# Fitting antibody loops to a polar face of collagen XVI

This site on human collagen alpha-1(XVI) chain (COL16A1) poses a desolvation problem. Its strands and loops carry many carboxylates and amides, with a few aromatic rings among them. A binder that covers those polar groups has to replace the hydrogen bonds they make with water.

Target sequence: GFNLIHRLSLMKTSAIKKIRNPKGPLILRLGAAPVTQPTRRVFPRGLPEEFALVLTLLLKKHTHQKTWYLFQVTDANGYPQISLEVNSQERSLELRAQGQDGDFVSCIFPVPQLFDLRWHKLMLSVAGRVASVHVDCSSASSQPLGPRRPMRPVGHVFLGLDAEQGKPVSFDLQQVHIYCDP

Starting antibody Fv: VH: QVQLVESGGGLVKPGGSLRLSCAASGFTFSAYWMHWIRQAPGKGLEWVSYIFQRNSNTHYADSVKGRFTISRDNAKSSLYLQMNSLRAEDTAVYYCARTFSNQYPFDYWGQGTLVTVSS VL: DIQMTQSPSSLSASVGDRVTITCQASQDISNYLNWYQQKPGKAPKLLIHAASNLHTGVPSRFSGSGSGTDFTFTISGLQPEDIATYYCQQYEDLPYTFGGGTKVEIK

Structure prediction before any mutation:
Amino acid sequence: GFNLIHRLSLMKTSAIKKIRNPKGPLILRLGAAPVTQPTRRVFPRGLPEEFALVLTLLLKKHTHQKTWYLFQVTDANGYPQISLEVNSQERSLELRAQGQDGDFVSCIFPVPQLFDLRWHKLMLSVAGRVASVHVDCSSASSQPLGPRRPMRPVGHVFLGLDAEQGKPVSFDLQQVHIYCDP
Amino acid sequence: QVQLVESGGGLVKPGGSLRLSCAASGFTFSAYWMHWIRQAPGKGLEWVSYIFQRNSNTHYADSVKGRFTISRDNAKSSLYLQMNSLRAEDTAVYYCARTFSNQYPFDYWGQGTLVTVSS
Amino acid sequence: DIQMTQSPSSLSASVGDRVTITCQASQDISNYLNWYQQKPGKAPKLLIHAASNLHTGVPSRFSGSGSGTDFTFTISGLQPEDIATYYCQQYEDLPYTFGGGTKVEIK
């Protein structure tokens, strides 16, 4: 798998506070600076059709009325190729991706458990025409996903970007990985 | 092809109400934020309101806040603007338009519907 | 609110001329600026997003540049079908605001 903490240079970004946790992994406090890198640096061959995104994160109370991109990849013109969006008012995640016809395809996952101000492990799996979300040890929530355009290794990858104002979003992170190889 | 078709415009007296509709086709309506933008006769463009992919997040220009309500019905691929307490300055062509989100351009617009507020 | 000051308000030029329109924001908007074309009696059409990115299907004679507060839109060889009003629009912060428009006519 790909460790996005390394691929997004999070340890080398001085504005990101690193908090020692004597009983677990290091905590990265995001929100003070943009988290972005060129896609070709993060995913030289693009995301394959099948992948998994795994995060260990803590969502904060300030975001309860925000819509924001937990993870987004754009094209060379800054237009989105794929986004995993947090809608805090609905307590949901929405996956939107470019479809084969040039339109976006989407699916929605209710995740009220993520909004309790506690640490959670989140897994998004995309396999063929199905996307699934797990939170901690819960059963997967699966949704159909329309046919997608292959993601190309152009543009930029973002982690924690406000969808309304385009600014960094505050949350805490211990893990973020992509598993691209089936 | 993407189409956005507004309806419900017309002549109304000050203090009256109208409901505008925007019928969408040719795209996955529920995947987009939707907006109303208006243009007074002979004037420039003014953003009025947006709504998220669902009815859970809305915003309004100060000039219409408290008087206008944006809503959508994703099952019918339709966007609405309920306009109450209309004033002469609300006279305009009203366009619906779509975006991926607030950080993206209005890439398709409808042809507009005229609202005239006059005694 | 972020004010967008667009210049000139109108211009006349000959076919083949280079046309330049400017837009100034009242505060730093980075590159969060779009350009639209509106032909008489029609809805606006997107030409350029993020200050300089040409929208799909838009002719290459259209271009945009700038960042911060000062932005420029250029038509490198004016064509008869370019008669329209052109608007800039910022999307850095709510409410979204548009420039006053530039009416372009052929001499």
């Amino acid at each position: 798998g790909f460790n996005l903490i390394h691929r997004l240079s999070l340890m080398k970004t001085s504005a990101i506070k690193k908090i020692r946790n004597p009983k677990g992994p290091l905590i990265l406090r995001l929100g003070a600076a943009p988290v972005t890198q060129p896609t070709r640096r993060v995913f030289p061959r693009g995301l394959p059709e099948e992948f998994a995104l795994v995060l260990t994160l803590l969502l904060k109370k300030h975001t309860h009325q925000k819509t924001w991109y937990l993870f987004q990849v754009t094209d060379a013109n800054g237009y989105p190729q794929i986004s995993l969006e947090v809608n805090s008012q609905e307590r949901s995640l929405e996956l939107r991706a470019q479809g084969q016809d040039g339109d976006f395809v989407s699916c929605i996952f209710p995740v009220p458990q993520l909004f309790d101000l506690r640490w959670h492990k989140l897994m998004l799996s995309v396999a063929g025409r199905v996307a699934s979300v797990h939170v901690d040890c819960s059963s997967a929530s699966s949704q159909p996903l329309g046919p997608r355009r292959p993601m190309r290794p152009v543009g930029h990858v973002f982690l924690g970007l406000d969808a309304e104002q385009g600014k960094p979003v505050s949350f805490d992170l211990q893990q973020v990985h992509i598993y691209c190889d089936p | 092809q993407v189409q956005l078709v507004e309806s419900g415009g017309g002549l109304v007296k000050p203090g009256g109400s109208l409901r505008l509709s925007c019928a969408a086709s040719g795209f996955t309506f529920s995947a987009y934020w939707m907006h109303w933008i208006r243009q007074a006769p002979g004037k420039g463009l003014e953003w009025v309101s947006y709504i998220f992919q669902r009815n859970s997040n809305t915003h309004y220009a100060d000039s219409v806040k408290g008087r206008f309500t944006i809503s959508r019905d994703n099952a019918k691929s339709s966007l609405y603007l309920q306009m109450n307490s209309l004033r002469a300055e609300d006279t305009a062509v009203y366009y619906c338009a779509r975006t991926f989100s607030n950080q993206y351009p209005f890439d398709y617009w409808g042809q507009g519907t005229l609202v005239t507020v006059s005694s | 609110d972020i004010q967008m000051t667009q210049s000139p308000s109108s211009l006349s030029a000959s076919v083949g001329d280079r046309v330049t329109i400017t837009c100034q924001a009242s505060q730093d908007i980075s590159n969060y600026l779009n350009w639209y074309q509106q032909k008489p009696g029609k809805a606006p059409k997107l030409l350029i997003h993020a200050a300089s990115n040409l929208h799909t299907g838009v002719p290459s004679r259209f271009s945009g540049s700038g960042s911060g507060t000062d932005f420029t839109f250029t038509i490198s060889g004016l064509q008869p079908e370019d008669i329209a009003t052109y608007y800039c629009q910022q999307y850095e912060d709510l409410p979204y605001t548009f420039g006053g428009g530039t009416k372009v006519e052929i001499k």

All structures and outcomes here are computed predictions, not measurements. Numbering is sequential along each chain. Binder residues are marked VH or VL, and unmarked residues belong to the target. Each step edits the template, meaning the best design so far, and is compared with it.

## CDR-H3, CDR-H1 and CDR-L3

Step 1 combines VH Phe100Leu in CDR-H3 with VL Glu92Asn in CDR-L3. The starting Fv cannot be placed reliably, so neither old residue has assignable contacts. Scoring the pair suggests poorer binding, and the template stays. The variant's placement is also uncertain, leaving no way to separate the lost ring from the lost charge.

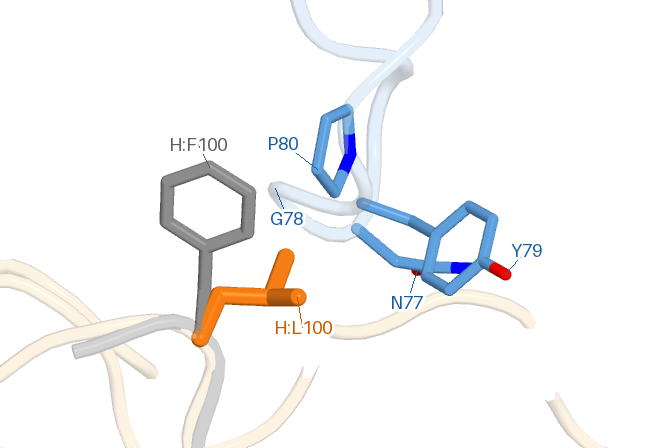
VH Phe100Leu near target Tyr79 and Pro80, with the old binder laid onto the new pose (old side chain gray, new orange, target blue). Throughout, dashed lines are the polar contacts of just the one model drawn; a bond that most other predictions lack is treated as absent in the text.

Step 2 pairs VH Trp33Glu in CDR-H1 with VL Glu92Ser, again with no dependable contacts beforehand. The predicted interaction suffers, and both edits are dropped. No trustworthy complex emerges to explain why.

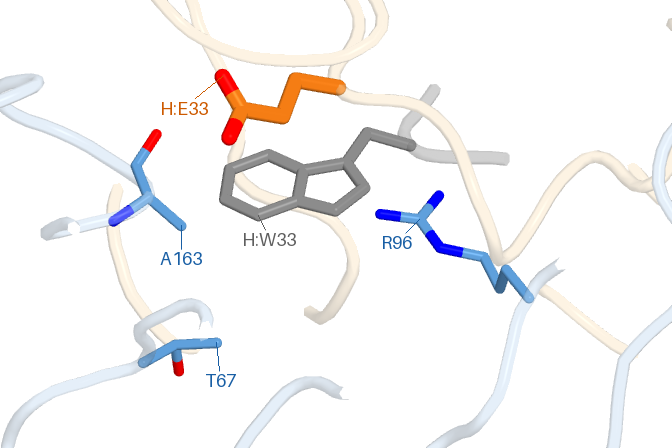
VH Trp33Glu with target Thr67, Arg96 and Ala163.

## The tip of CDR-H3

Step 3 replaces neighboring amides, whose contacts are likewise undefined, through VH Asn102Arg and VH Gln103Thr. If both are introduced, the computed verdict is a large improvement, and this becomes the template. The Fv now has a credible pose: VH Arg102 lies against Glu164, Gln165 and Gly166, while VH Thr103 hydrogen-bonds to the Gly78 backbone. Engaging both target loops may anchor CDR-H3, though this step alone cannot divide the credit.

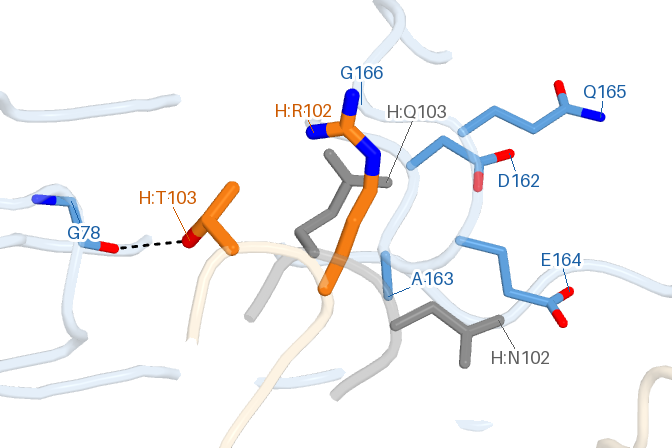
VH Asn102Arg and VH Gln103Thr with target Gly78 and Asp162 through Gly166.

Step 4, VH Arg102Phe, puts a ring where arginine rests on Glu164 through Gly166. Scoring it suggests far poorer binding, so arginine stays. The pose becomes unreliable, perhaps because a rigid, nonpolar ring adapts badly to this polar loop.

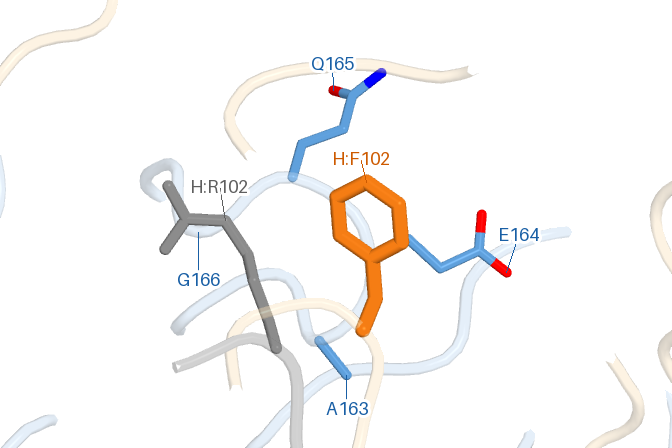
VH Arg102Phe with target Ala163 through Gly166.

Step 5, VH Arg102Asn, offers the same target loop a short amide. The modelled interaction suffers greatly, and the edit is discarded. Again the Fv has no dependable placement. Polarity alone appears insufficient here, and VH Thr103 cannot sustain the gain from step 3 by itself.

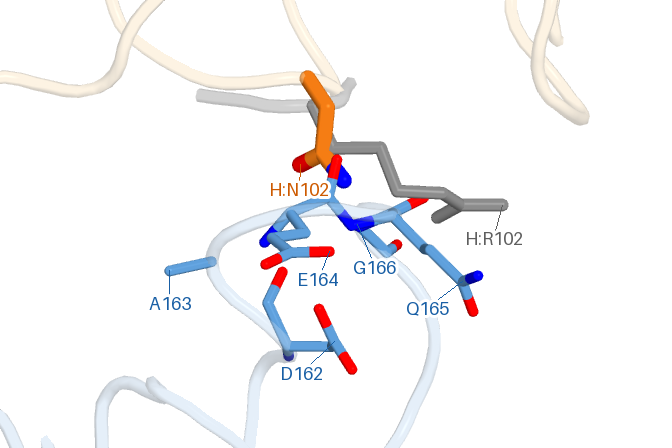
VH Arg102Asn near target Asp162 through Gly166, with the old binder laid onto the new pose.

## Around target Ala163 and Glu164

Step 6 makes VH His59Arg in CDR-H2, where histidine only grazes Glu164. With this edit, the predicted verdict is essentially no change, and the template stands. Arginine forms a salt bridge with Glu164, but VH Tyr50 stops resting against that glutamate and other contacts shift. Desolvation and rearrangement may cancel what the ion pair offers.

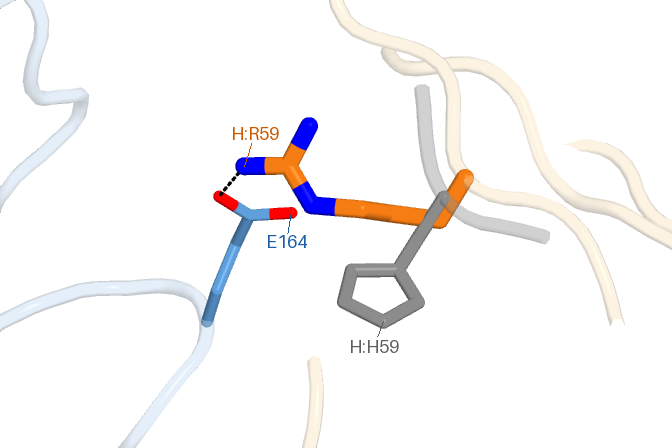
VH His59Arg with target Glu164.

Step 7, VH Arg102Gly, removes the side chain lying along Glu164 through Gly166. Scoring this edit suggests better binding, and it is carried forward. Glycine makes a backbone-to-backbone hydrogen bond with Ala163, while VH Trp33 shifts onto Glu164 and VH Ser56 engages Glu90. Close main-chain approach is probably what this position needs. Glycine allows it most easily and flexible arginine may bend aside, whereas asparagine and phenylalanine both branch nearer the backbone.

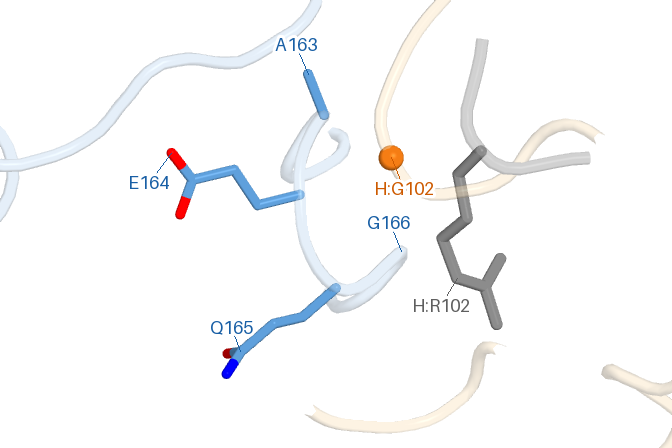
VH Arg102Gly with target Ala163 through Gly166.

## The surrounding aromatics and CDR-L3

Step 8 combines VH Phe52His with VL Asp93Tyr. The CDR-H2 phenylalanine sits against Thr67 and Glu164, and the aspartate just brushes Gln165. The predicted interaction is largely unaffected, so neither edit is kept. Histidine still touches Thr67 and trades the Glu164 contact for a hydrogen bond to Glu85, while tyrosine finds no lasting partner. VH Arg54 also loses its Glu90 salt bridge, so gains and losses plausibly balance.

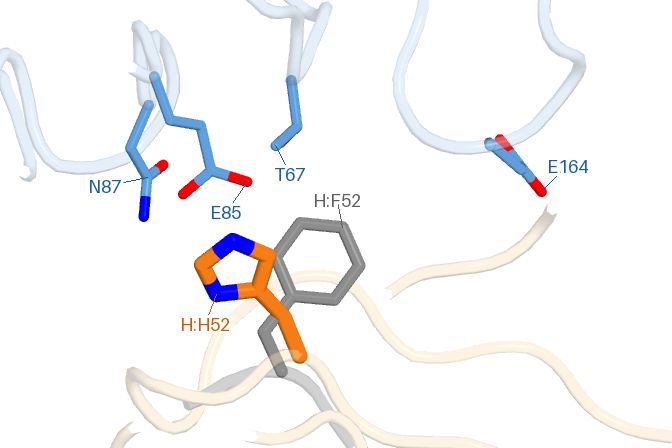
VH Phe52His with target Thr67, Glu85, Asn87 and Glu164.

Step 9 makes VH Phe52Lys, at that same Thr67 and Glu164 contact, together with VH Tyr104His. The CDR-H3 tyrosine covers Tyr79 and Pro80 and hydrogen-bonds to Gln72 and the Gly78 backbone. If both edits go in, the computed verdict is little change, and the template stays. Lysine retains its predecessor's partners, adding a hydrogen bond to Thr67 and a salt bridge to Glu164. The smaller histidine keeps Gly78 and Tyr79 but loses Gln72 and Pro80. One edit could be masking the other.

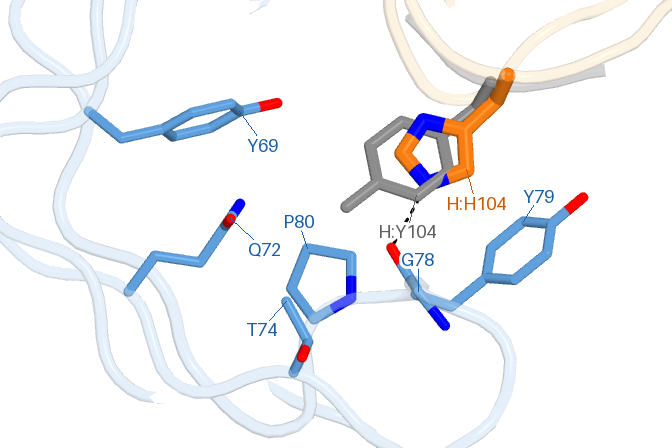
VH Tyr104His with target Gln72, Gly78, Tyr79 and Pro80.

Step 10 pairs VH Tyr32Met with VL Glu92Arg. The CDR-H1 tyrosine hydrogen-bonds to Asp103 and leans on Phe104, while the glutamate forms a salt bridge with Lys167. Scoring these edits suggests roughly unchanged binding, and neither is adopted. Methionine keeps only the Phe104 contact. Arginine lies alongside Lys167 and hydrogen-bonds to the Gln165 backbone. The original salt bridge therefore looks replaceable, at least in this combination.

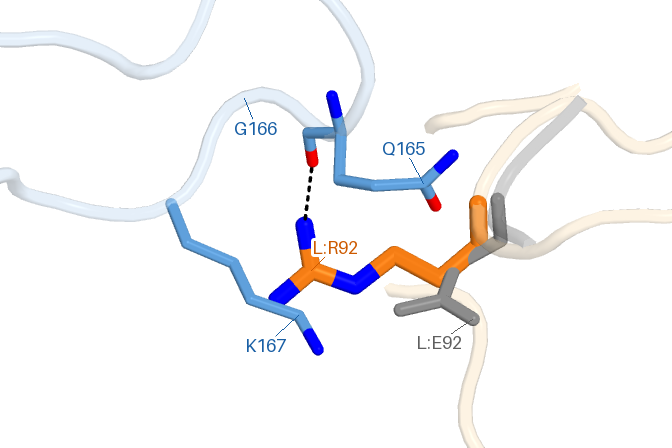
VL Glu92Arg with target Gln165, Gly166 and Lys167.

## CDR-H3 beside target Gln165

Step 11, VH Thr103Gln, lengthens a side chain that rests on Gln165. The modelled interaction suffers, so threonine remains. Yet glutamine spreads across Glu164 through Gly166 and hydrogen-bonds with the Ala163 and Glu164 backbones. These richer contacts do not explain the loss.

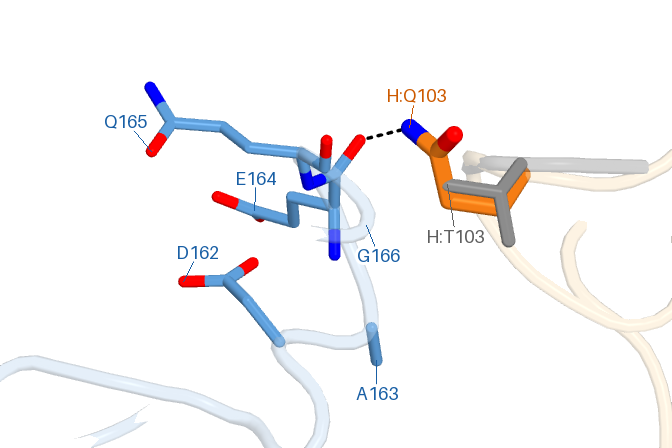
VH Thr103Gln with target Asp162 through Gly166.

Step 12, VH Thr103Arg, places a long cation at the same Gln165 contact. If it is introduced, the expected verdict for binding is improvement, and the variant becomes the template. Arginine lies over Gln165 and Gly166 and hydrogen-bonds to the Gln165 backbone, although VH Ser101, VH Tyr104 and VL Tyr32 lose hydrogen bonds to the target's main chain. Given glutamine's result, length alone is an unlikely explanation. The guanidinium may suit the backbone carbonyl and the acidic surroundings, though it forms no salt bridge.

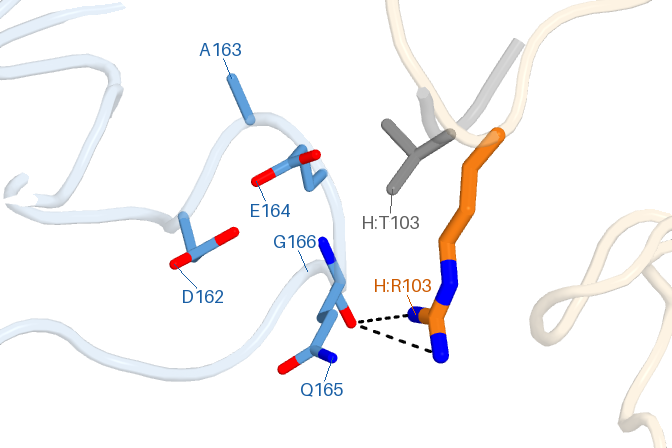
VH Thr103Arg with target Asp162 through Gly166.

## CDR-H1 and CDR-H2 along the target strands

Step 13 combines VH Phe27Lys with VH Arg54Asn. The phenylalanine scarcely reaches Asp103, whereas the arginine forms salt bridges with Glu90 and Glu94 and touches Ile108. Scoring the pair suggests poorer binding, and both edits are dropped. Lysine has no stable partner, and asparagine merely rests against Glu90. Lost charge pairing is a likely cause, but hydrogen bonds from VH Thr28 and VH Tyr32 also change, so the CDR-H1 edit may contribute.

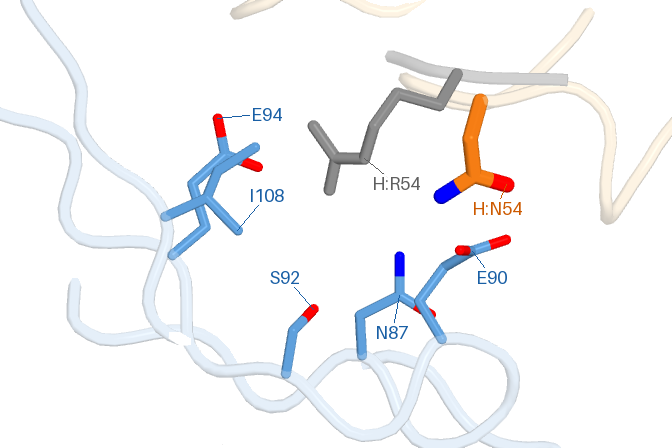
VH Arg54Asn with target Glu90, Glu94 and Ile108.

Step 14, VH Thr28Ser, trims a methyl from a residue that hydrogen-bonds to Asp103 and the Phe104 backbone. The predicted interaction is essentially unaffected, and threonine is retained. Serine reproduces those bonds, which suggests that the hydroxyl and main chain matter more than the methyl.

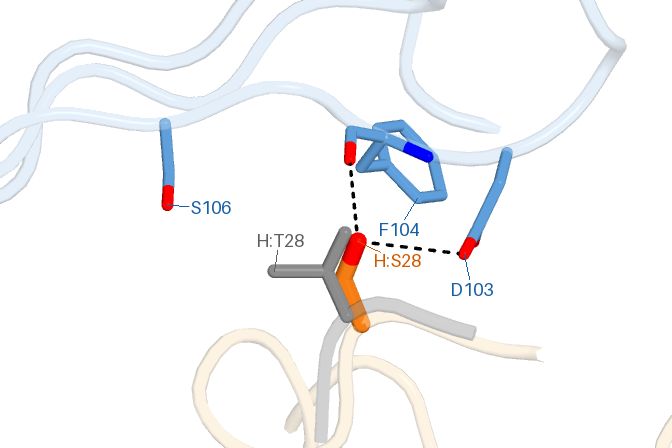
VH Thr28Ser with target Asp103, Phe104 and Ser106.

## The whole interface

The best-ranked design is the template from step 12. It differs from the start by VH Asn102Gly and VH Gln103Arg, and is predicted to bind far better, with a confidently modelled interface.

Its sequence: VH: QVQLVESGGGLVKPGGSLRLSCAASGFTFSAYWMHWIRQAPGKGLEWVSYIFQRNSNTHYADSVKGRFTISRDNAKSSLYLQMNSLRAEDTAVYYCARTFSGRYPFDYWGQGTLVTVSS VL: DIQMTQSPSSLSASVGDRVTITCQASQDISNYLNWYQQKPGKAPKLLIHAASNLHTGVPSRFSGSGSGTDFTFTISGLQPEDIATYYCQQYEDLPYTFGGGTKVEIK

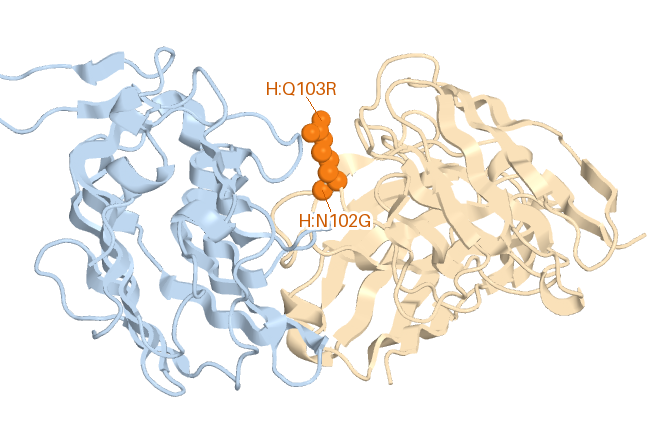
The final complex, with the target pale blue, the binder pale orange and the changes VH Asn102Gly and VH Gln103Arg as orange spheres.

The predictions favor an interface carried mostly by VH, with CDR-H3 fitted closely to the target loop from Ala163 to Gly166. Among the residues tried, they prefer glycine at VH 102 for backbone pairing and arginine at VH 103 to reach over Gln165. Nearby, VH Phe100 and VH Tyr104 cover the patch formed by target Tyr69, Tyr79, Pro80 and Phe104.

Around that center, the models favor hydrogen-bond donors and cations facing carboxylates: a hydroxyl at VH 28 for Asp103, and probably arginine at VH 54 for Glu90 and Glu94. VH 32, 52 and 59 look more permissive, although the evidence for VH 32 and 52 comes from paired edits.

The predictions argue against phenylalanine or asparagine at VH 102 and glutamine at VH 103. Paired edits also suggest caution about replacing VH Trp33, VH Arg54 or VH Phe100. Avoid choosing an edit simply because it adds a salt bridge or hydrogen bond, since on this surface such additions often bring no predicted gain.